The target was CutC, a PF03932 family protein from Bombilactobacillus, possibly a single domain of it: MIKEVCVGDYRAALRALKHGANRLELNADLAQGGITPSIGVIQQTTQLAHQYNVPVIVMVRPRGGNFIYSNDEIEIMRLDAQKIAQVGADGIAIGILTSHRQIQTEQLLYVIKDLNIELVFHMAFDEISNQKLALQWLIEHNFQRILTHGGPLEQPLNIKHLQELIEQANNQIQILPGGGVTKKNVADIIRVLDVNQAHGTKIV

The starting binder was a 114-residue nanobody: DVQLQESGGGLVQAGGSLRLSCAASGSVLSFKSMGWWRQAPGKEREFVARIPNGSKTTLADSVKGRFTISIDSAENTLALQMNRLKPEDTAVYYCFALQDVIYWGQGTQVTVSS

Structure prediction before any mutation:
């Protein structure tokens, strides 16, 4: 079982590693839903996690709020993604949408161009209107995982919809359940969905 | 369990070259990525180079233009070609392989004399 811990700073990463995290999603400012951390936090946290044999996925998100970005914000994301790869982080979490609730494919491809680390589409996926089309697009563009709650965060994990996504994925991309996953319920969620990984702030 | 073993370290004069190799107990093509980190005395480990399952590579800024990372599928090894070596390249060099977790080799010492 892979437990991915969502952490908001270096101290939270250290606690997660000591409590048996198998992967980190590294953010700053979790109060805003997680944004890109400083390069110093990324570098030092990656070095720390690697002492525990734990890979680090870094958030690429220039601000809180929606996932519809200006050209300047896209350039910030591109520069951040390149720095993240250059310091040895193992992947990024990213999501860019159109105003019509679809993946903004041109902007996303621009940001990830020439990146050679793992690509994770984060919970912006839950805002997508045609998730079947988006899932296929992510498979075709070599994303490793999709982080999804299966529905609105205000409600419990949508097990039925998560099962539909897992079936459509057909092991070509990993469906990573998140939102409301804790050390108390992770074993049941893993068993019910027949997956081997989950994501949470309190999963360890 | 994955086993990684580095070789090819040693003493070299500044401006010289070395080639490191990393042998893996499984196919080098089965990993999501492989690469190298290094640790100078009294310092934390730092990233050197990564090659994913594919063709594109990532190099740290401090080694760009001097180091090349490659996979030799015939020998089932990862290689690091190090050219124009500097005293600051002196370190223990560790091979890594990424799957669900990170696997590390034991390390090989590289010493660059001025």
């Amino acid at each position: 079982m892979i437990k991915e811990v969502c952490v908001g700073d270096y101290r939270a990463a250290l606690r997660a590693l000591k409590h048996g995290a198998n992967r980190l999603e590294l953010n700053a400012d979790l109060a805003q839903g997680g944004i890109t951390p400083s390069i110093g936090v990324i570098q030092q946290t990656t070095q720390l996690a690697h002492q525990y044999n734990v890979p680090v996925i870094v958030m690429v998100r220039p601000r809180g709020g929606n996932f519809i970005y200006s050209n300047d914000e896209i350039e910030i994301m591109r520069l951040d993604a390149q720095k993240i790869a250059q310091v040895g982080a193992d992947g990024i979490a990213i999501g860019i949408l159109t105003s019509h609730r679809q993946i903004q494919t041109e902007q996303l491809l621009y940001v990830i161009k020439d990146l050679n680390i793992e690509l994770v589409f984060h919970m912006a996926f839950d805002e997508i209107s045609n998730q079947k089309l988006a899932l296929q697009w992510l498979i075709e563009h070599n994303f490793q995982r999709i982080l999804t709650h299966g529905g609105p965060l205000e409600q419990p994990l949508n097990i039925k919809h998560l099962q539909e996504l897992i079936e459509q994925a057909n092991n070509q991309i990993q469906i990573l359940p998140g939102g409301g996953v804790t050390k108390k319920n992770v074993a049941d969620i893993i068993r019910v969905l027949d997956v081997n990984q989950a994501h949470g702030t309190k999963i360890v | 369990d994955v086993q990684l073993q580095e070789s090819g370290g040693g003493l070299v004069q500044a401006g010289g070259s070395l080639r490191l190799s990393c042998a893996a107990s499984g196919s080098v093509l089965s990993f999501k990525s492989m690469g190298w980190w290094r640790q100078a005395p009294g310092k934390e480990r730092e990233f050197v180079a990564r090659i994913p399952n594919g063709s594109k590579t990532t190099l740290a800024d401090s080694v760009k233009g001097r180091f090349t990372i490659s996979i030799d599928s015939a020998e089932n090894t990862l290689a690091l070609q190090m050219n124009r070596l500097k005293p600051e390249d002196t370190a223990v060099y560790y091979c890594f392989a990424l799957q669900d977790v990170i696997y590390w080799g034991q390390g090989t010492q590289v010493t660059v004399s001025s």

The site on the target combined helical residues (Thr46, Gln47, His50 and Ala85 to Val87), loops (Asn53 to Pro55, Gly88 to Asp90, Asn116 and Ile117) and strand residues such as Glu118 and Arg145. Nanobody numbering is sequential along the chain. Every structure and effect described here was computed by a model, and none was measured. Each candidate was compared with the parent, the best design up to that point.

## Candidate 1: position 56

The change was lysine 56 to leucine, in CDR2. The lysine had formed a salt bridge with target Asp114 and rested against Asn116. By the model, the candidate was less likely to bind. It had no reliable pose, but a hydrocarbon side chain probably suited these polar neighbours poorly.

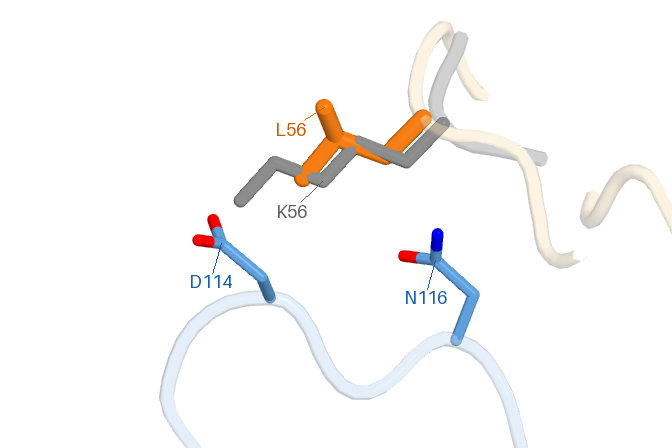
Lysine 56 to leucine beside Asp114 and Asn116, with the old side chain gray, the new one orange and target residues blue. Here and below, any dashes link polar atoms that lie close in one sampled model; the text follows the consensus of the predictions, so the two can differ.

## Candidate 2: position 102

In CDR3, isoleucine 102 was changed to tyrosine. The isoleucine had packed against target His50, Asn53 and Pro55, with a backbone-to-backbone hydrogen bond to Asn53. Binding became far less likely in the model, which settled on no convincing arrangement. The ring may have been too bulky to fit while preserving that bond.

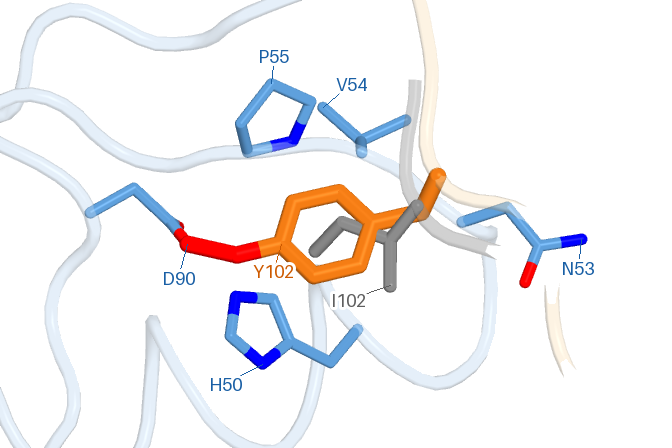
Isoleucine 102 to tyrosine, with target His50, Asn53, Val54, Pro55 and Asp90.

## Candidate 3: position 101

Next came valine 101 to glutamine, at a CDR3 position that only grazed target Asn53 and Pro55. The model rated this candidate more likely to bind, and it became the parent. Glutamine grazed the same residues, while binder Trp37 lost contact with target Gln47. These contacts did not explain the gain.

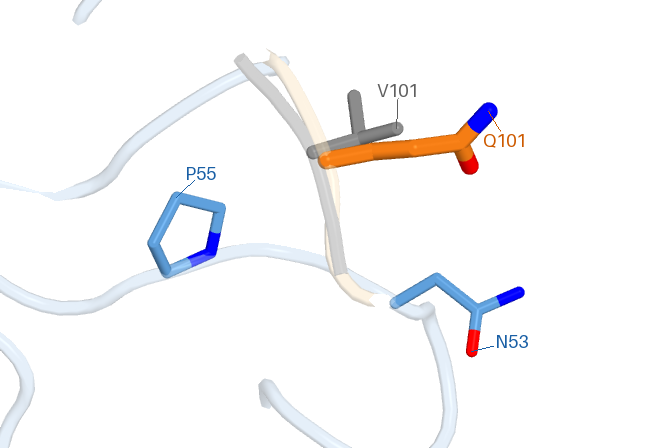
Valine 101 to glutamine, near target Asn53 and Pro55.

## Candidate 4: position 98

Leucine 98, which lay against target Pro55 from CDR3, was changed to arginine. The predicted likelihood of binding fell sharply, and no dependable pose emerged. A long, charged side chain was probably a poor replacement for a nonpolar contact with the proline ring.

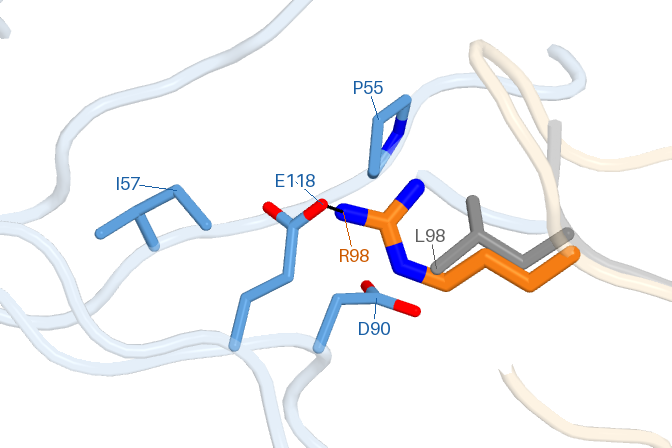
Leucine 98 to arginine, with target Pro55, Ile57, Asp90 and Glu118.

## Candidate 5: position 32

This candidate changed lysine 32 to leucine in CDR1. The lysine had made a salt bridge with target Glu118, although it also lay near the like charge of Arg145. The model judged binding much less likely and could not place the nanobody with confidence. Leucine would remove any repulsion from Arg145, but leaving Glu118 without a polar partner presumably cost more.

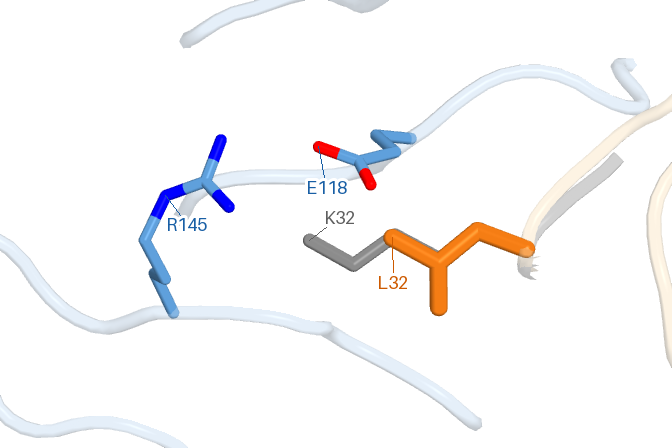
Lysine 32 to leucine, overlaid on the parent's pose beside target Glu118 and Arg145.

## Candidate 6: position 98

The change of leucine 98 to isoleucine altered the branching of the side chain touching target Pro55. This candidate was far less likely to bind, by the model, and its pose was uncertain. Since the two residues match in size and are both nonpolar, shape seemed to matter here.

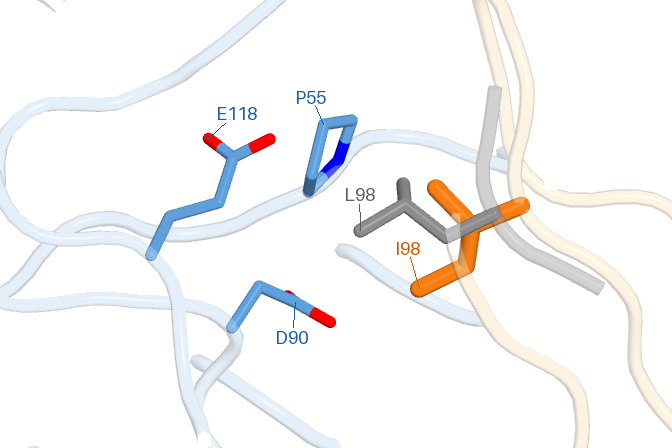
Leucine 98 to isoleucine, with target Pro55, Asp90 and Glu118.

## Candidate 7: position 52

In CDR2, proline 52, which rested on target Asn116, was changed to leucine. Binding was predicted to be more likely, so this change joined Gln101 in the parent.

Leucine reached both Asn116 and Ile117 on the target. Binder Thr58 gained a hydrogen bond to the Asn116 backbone, and Lys56 traded a backbone hydrogen bond to Asn116 for packing against it. Two salt bridges disappeared, from binder Arg50 to target Asp90 and from binder Lys56 to target Asp114. A closer fit along this target loop apparently outweighed them.

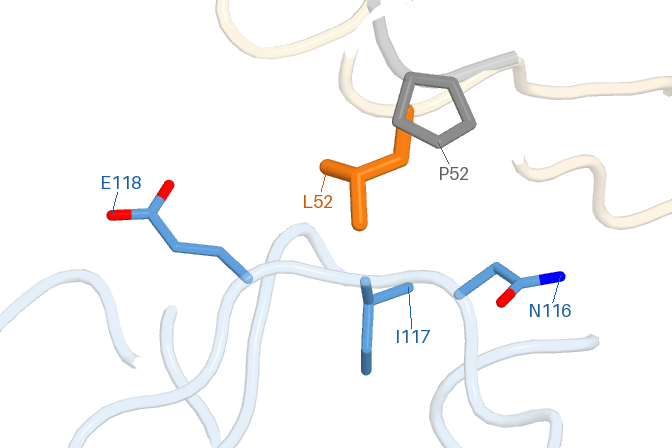
Proline 52 to leucine, beside target Asn116, Ile117 and Glu118.

## Candidate 8: position 101

The change was glutamine 101 to glutamate, where the parent only brushed target Asn53 and Pro55. The model's likelihood of binding dropped steeply. The same light contacts remained and offered no explanation. With the shape nearly unchanged, the added negative charge was the likely cause.

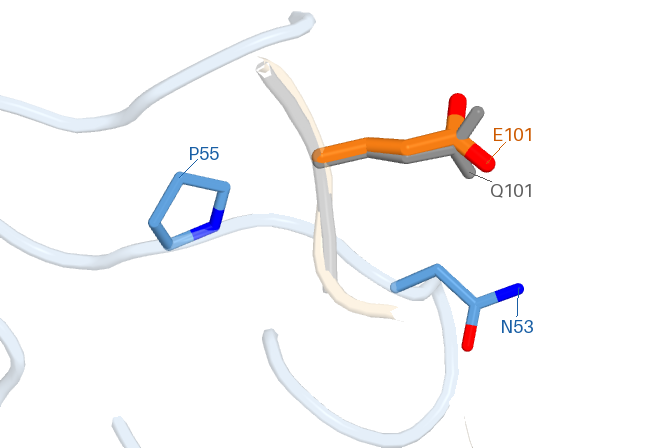
Glutamine 101 to glutamate, near target Asn53 and Pro55.

## Candidate 9: position 53

The binder's own asparagine 53, in marginal contact with target Gln144, was changed to serine. By the model, the candidate was about as likely to bind as the parent, which was retained. Serine made no consistent target contact, suggesting that this CDR2 position contributed little. The salt bridge from binder Lys32 to target Glu118 also vanished, without evident cost.

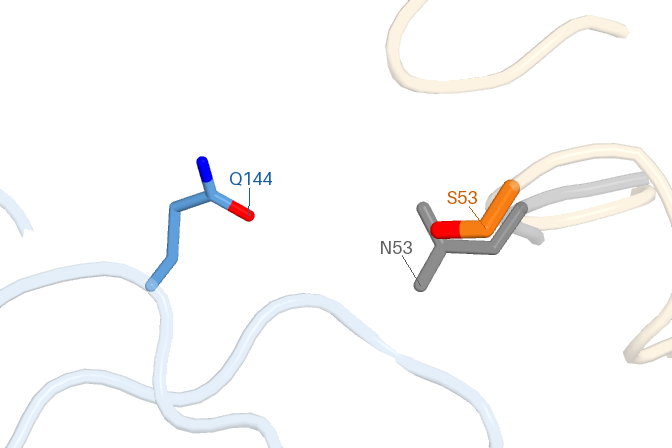
Binder asparagine 53 to serine, near target Gln144.

## Candidate 10: position 57

Threonine 57 in CDR2, whose backbone hydrogen-bonded to target Asn116, was changed to serine. The predicted chance of binding hardly moved, and the parent stayed. Serine kept the bond, and binder Thr58 added one to the backbone of target Leu115. The threonine's methyl group appeared dispensable.

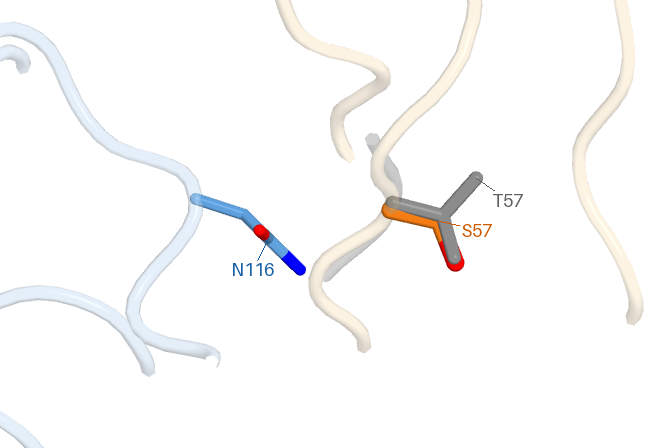
Threonine 57 to serine, beside target Asn116.

## Candidate 11: position 56

This candidate changed lysine 56 to tyrosine. In the current parent, the lysine simply packed against target Asn116. The model found binding less likely, although tyrosine kept that contact and binder Thr58 gained a hydrogen bond to the target's Leu115 backbone. There had been no salt bridge to lose this time. Lysine's flexibility or general positive charge may explain why it outdid both leucine and tyrosine.

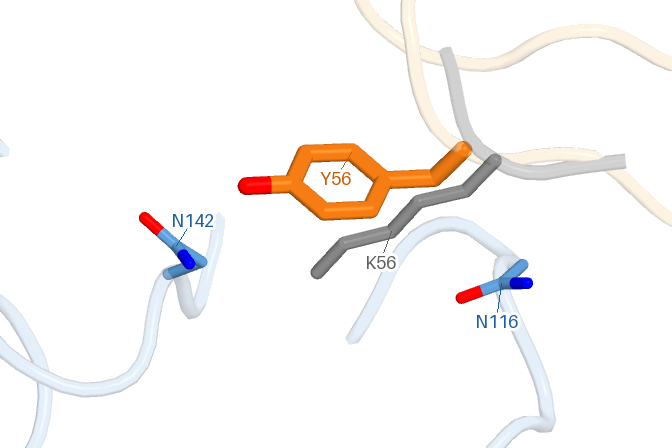
Lysine 56 to tyrosine, with target Asn116 and Asn142.

## Candidate 12: position 57

Here the change was threonine 57 to asparagine, at the residue whose backbone bonded to target Asn116. Binding was about equally likely in the model, and threonine was kept. The bond survived, as it had with serine, so this position probably worked through its main chain.

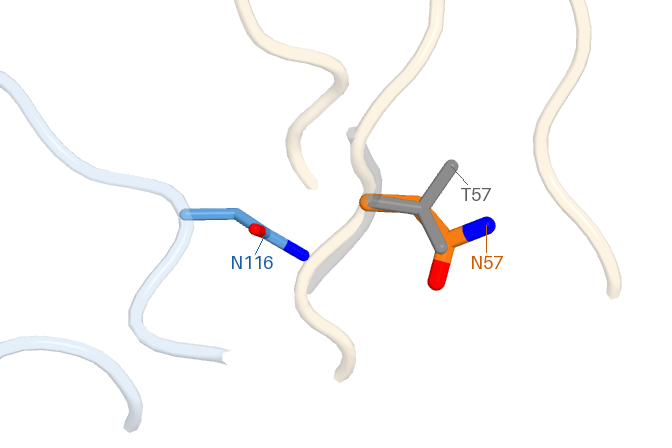
Threonine 57 to asparagine, beside target Asn116.

## Candidate 13: position 32

Lysine 32, paired with target Glu118 and close to Arg145, was changed to glutamine. The candidate was less likely to bind, by the model. Glutamine hydrogen-bonded to Glu118, and binder Asp61 gained contact with target Gln86. The loss was milder than with leucine, suggesting that a neutral polar group partly replaced the charge. Candidate 9, however, cautioned against crediting the salt bridge alone.

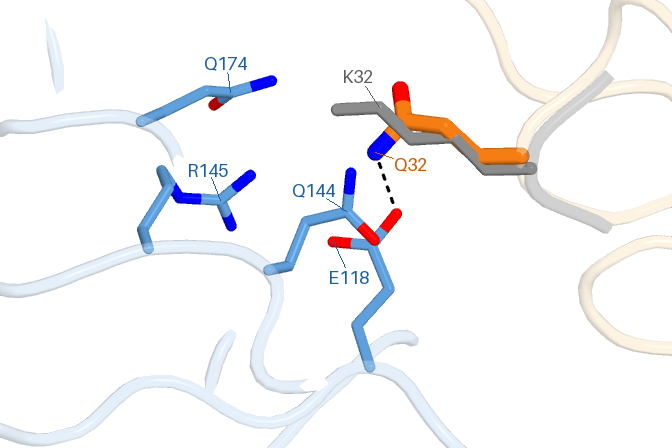
Lysine 32 to glutamine, with target Glu118, Gln144, Arg145 and Gln174.

## Candidate 14: position 98

The change of leucine 98 to asparagine put an amide where the parent touched target Pro55. Predicted binding became far less likely. Asparagine held no lasting contact with the target. Taken with arginine and isoleucine, this suggested that the position needed both leucine's nonpolar surface and its shape.

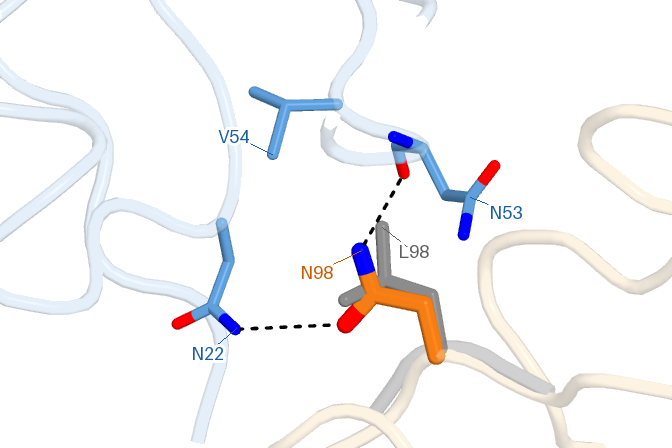
Leucine 98 to asparagine, with the parent overlaid on the new pose near target Asn22, Asn53 and Val54.

## Candidate 15: position 50

In CDR2, arginine 50 was changed to serine. The arginine had hydrogen-bonded to the backbone of target Ala89. The model made this candidate much less likely to bind and gave it no trustworthy pose. Serine was probably too short to reach that backbone or fill the space arginine left.

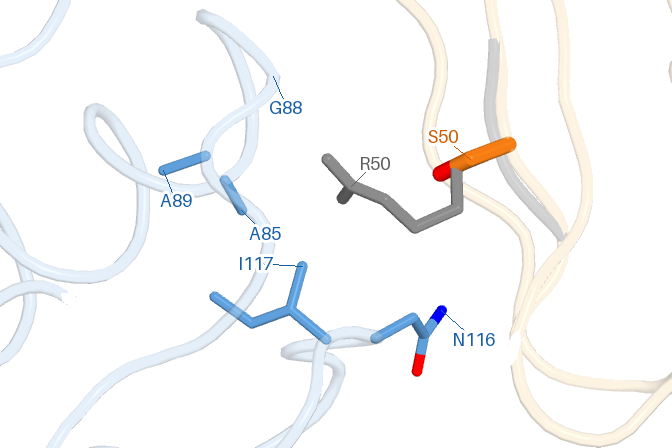
Arginine 50 to serine, overlaid on the parent's pose near target Ala85, Gly88, Ala89, Asn116 and Ile117.

## The resulting design

Candidate 7 was the best design, carrying valine 101 to glutamine and proline 52 to leucine: DVQLQESGGGLVQAGGSLRLSCAASGSVLSFKSMGWWRQAPGKEREFVARILNGSKTTLADSVKGRFTISIDSAENTLALQMNRLKPEDTAVYYCFALQDQIYWGQGTQVTVSS

By the model, it was far more likely to bind than the starting nanobody, though its predicted interface was only moderately confident.

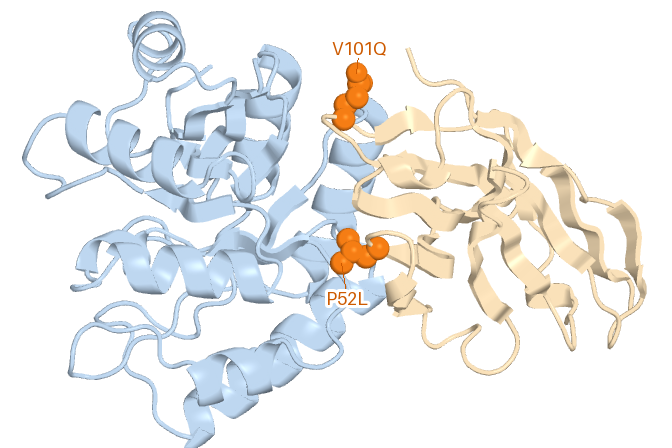
The final complex, with the target pale blue, the binder pale orange and the changed side chains as orange spheres.

## What the predictions favored

Around target His50, Asn53 and Pro55, the predictions favored closely fitted aliphatic side chains, namely binder Leu98 and Ile102, with glutamine alongside at 101. Along target Asn116 and Ile117, they favored binder Leu52 and Lys56, supported by hydrogen bonds from positions 57 and 58. Binder Arg50 supplied a long donor for the target's Ala89 backbone, and Lys32 a positive partner for Glu118. Framework residues Trp37, Phe47 and Trp104 covered the target's helical patch and Gly88, but were never varied.

The changes to avoid were tyrosine at 102, negative charge at 101, a short side chain at 50, and the tested replacements of Leu98, Lys32 and Lys56, even the conservative isoleucine at 98. Binder positions 53 and 57 tolerated the small polar alternatives tried, without a predicted gain.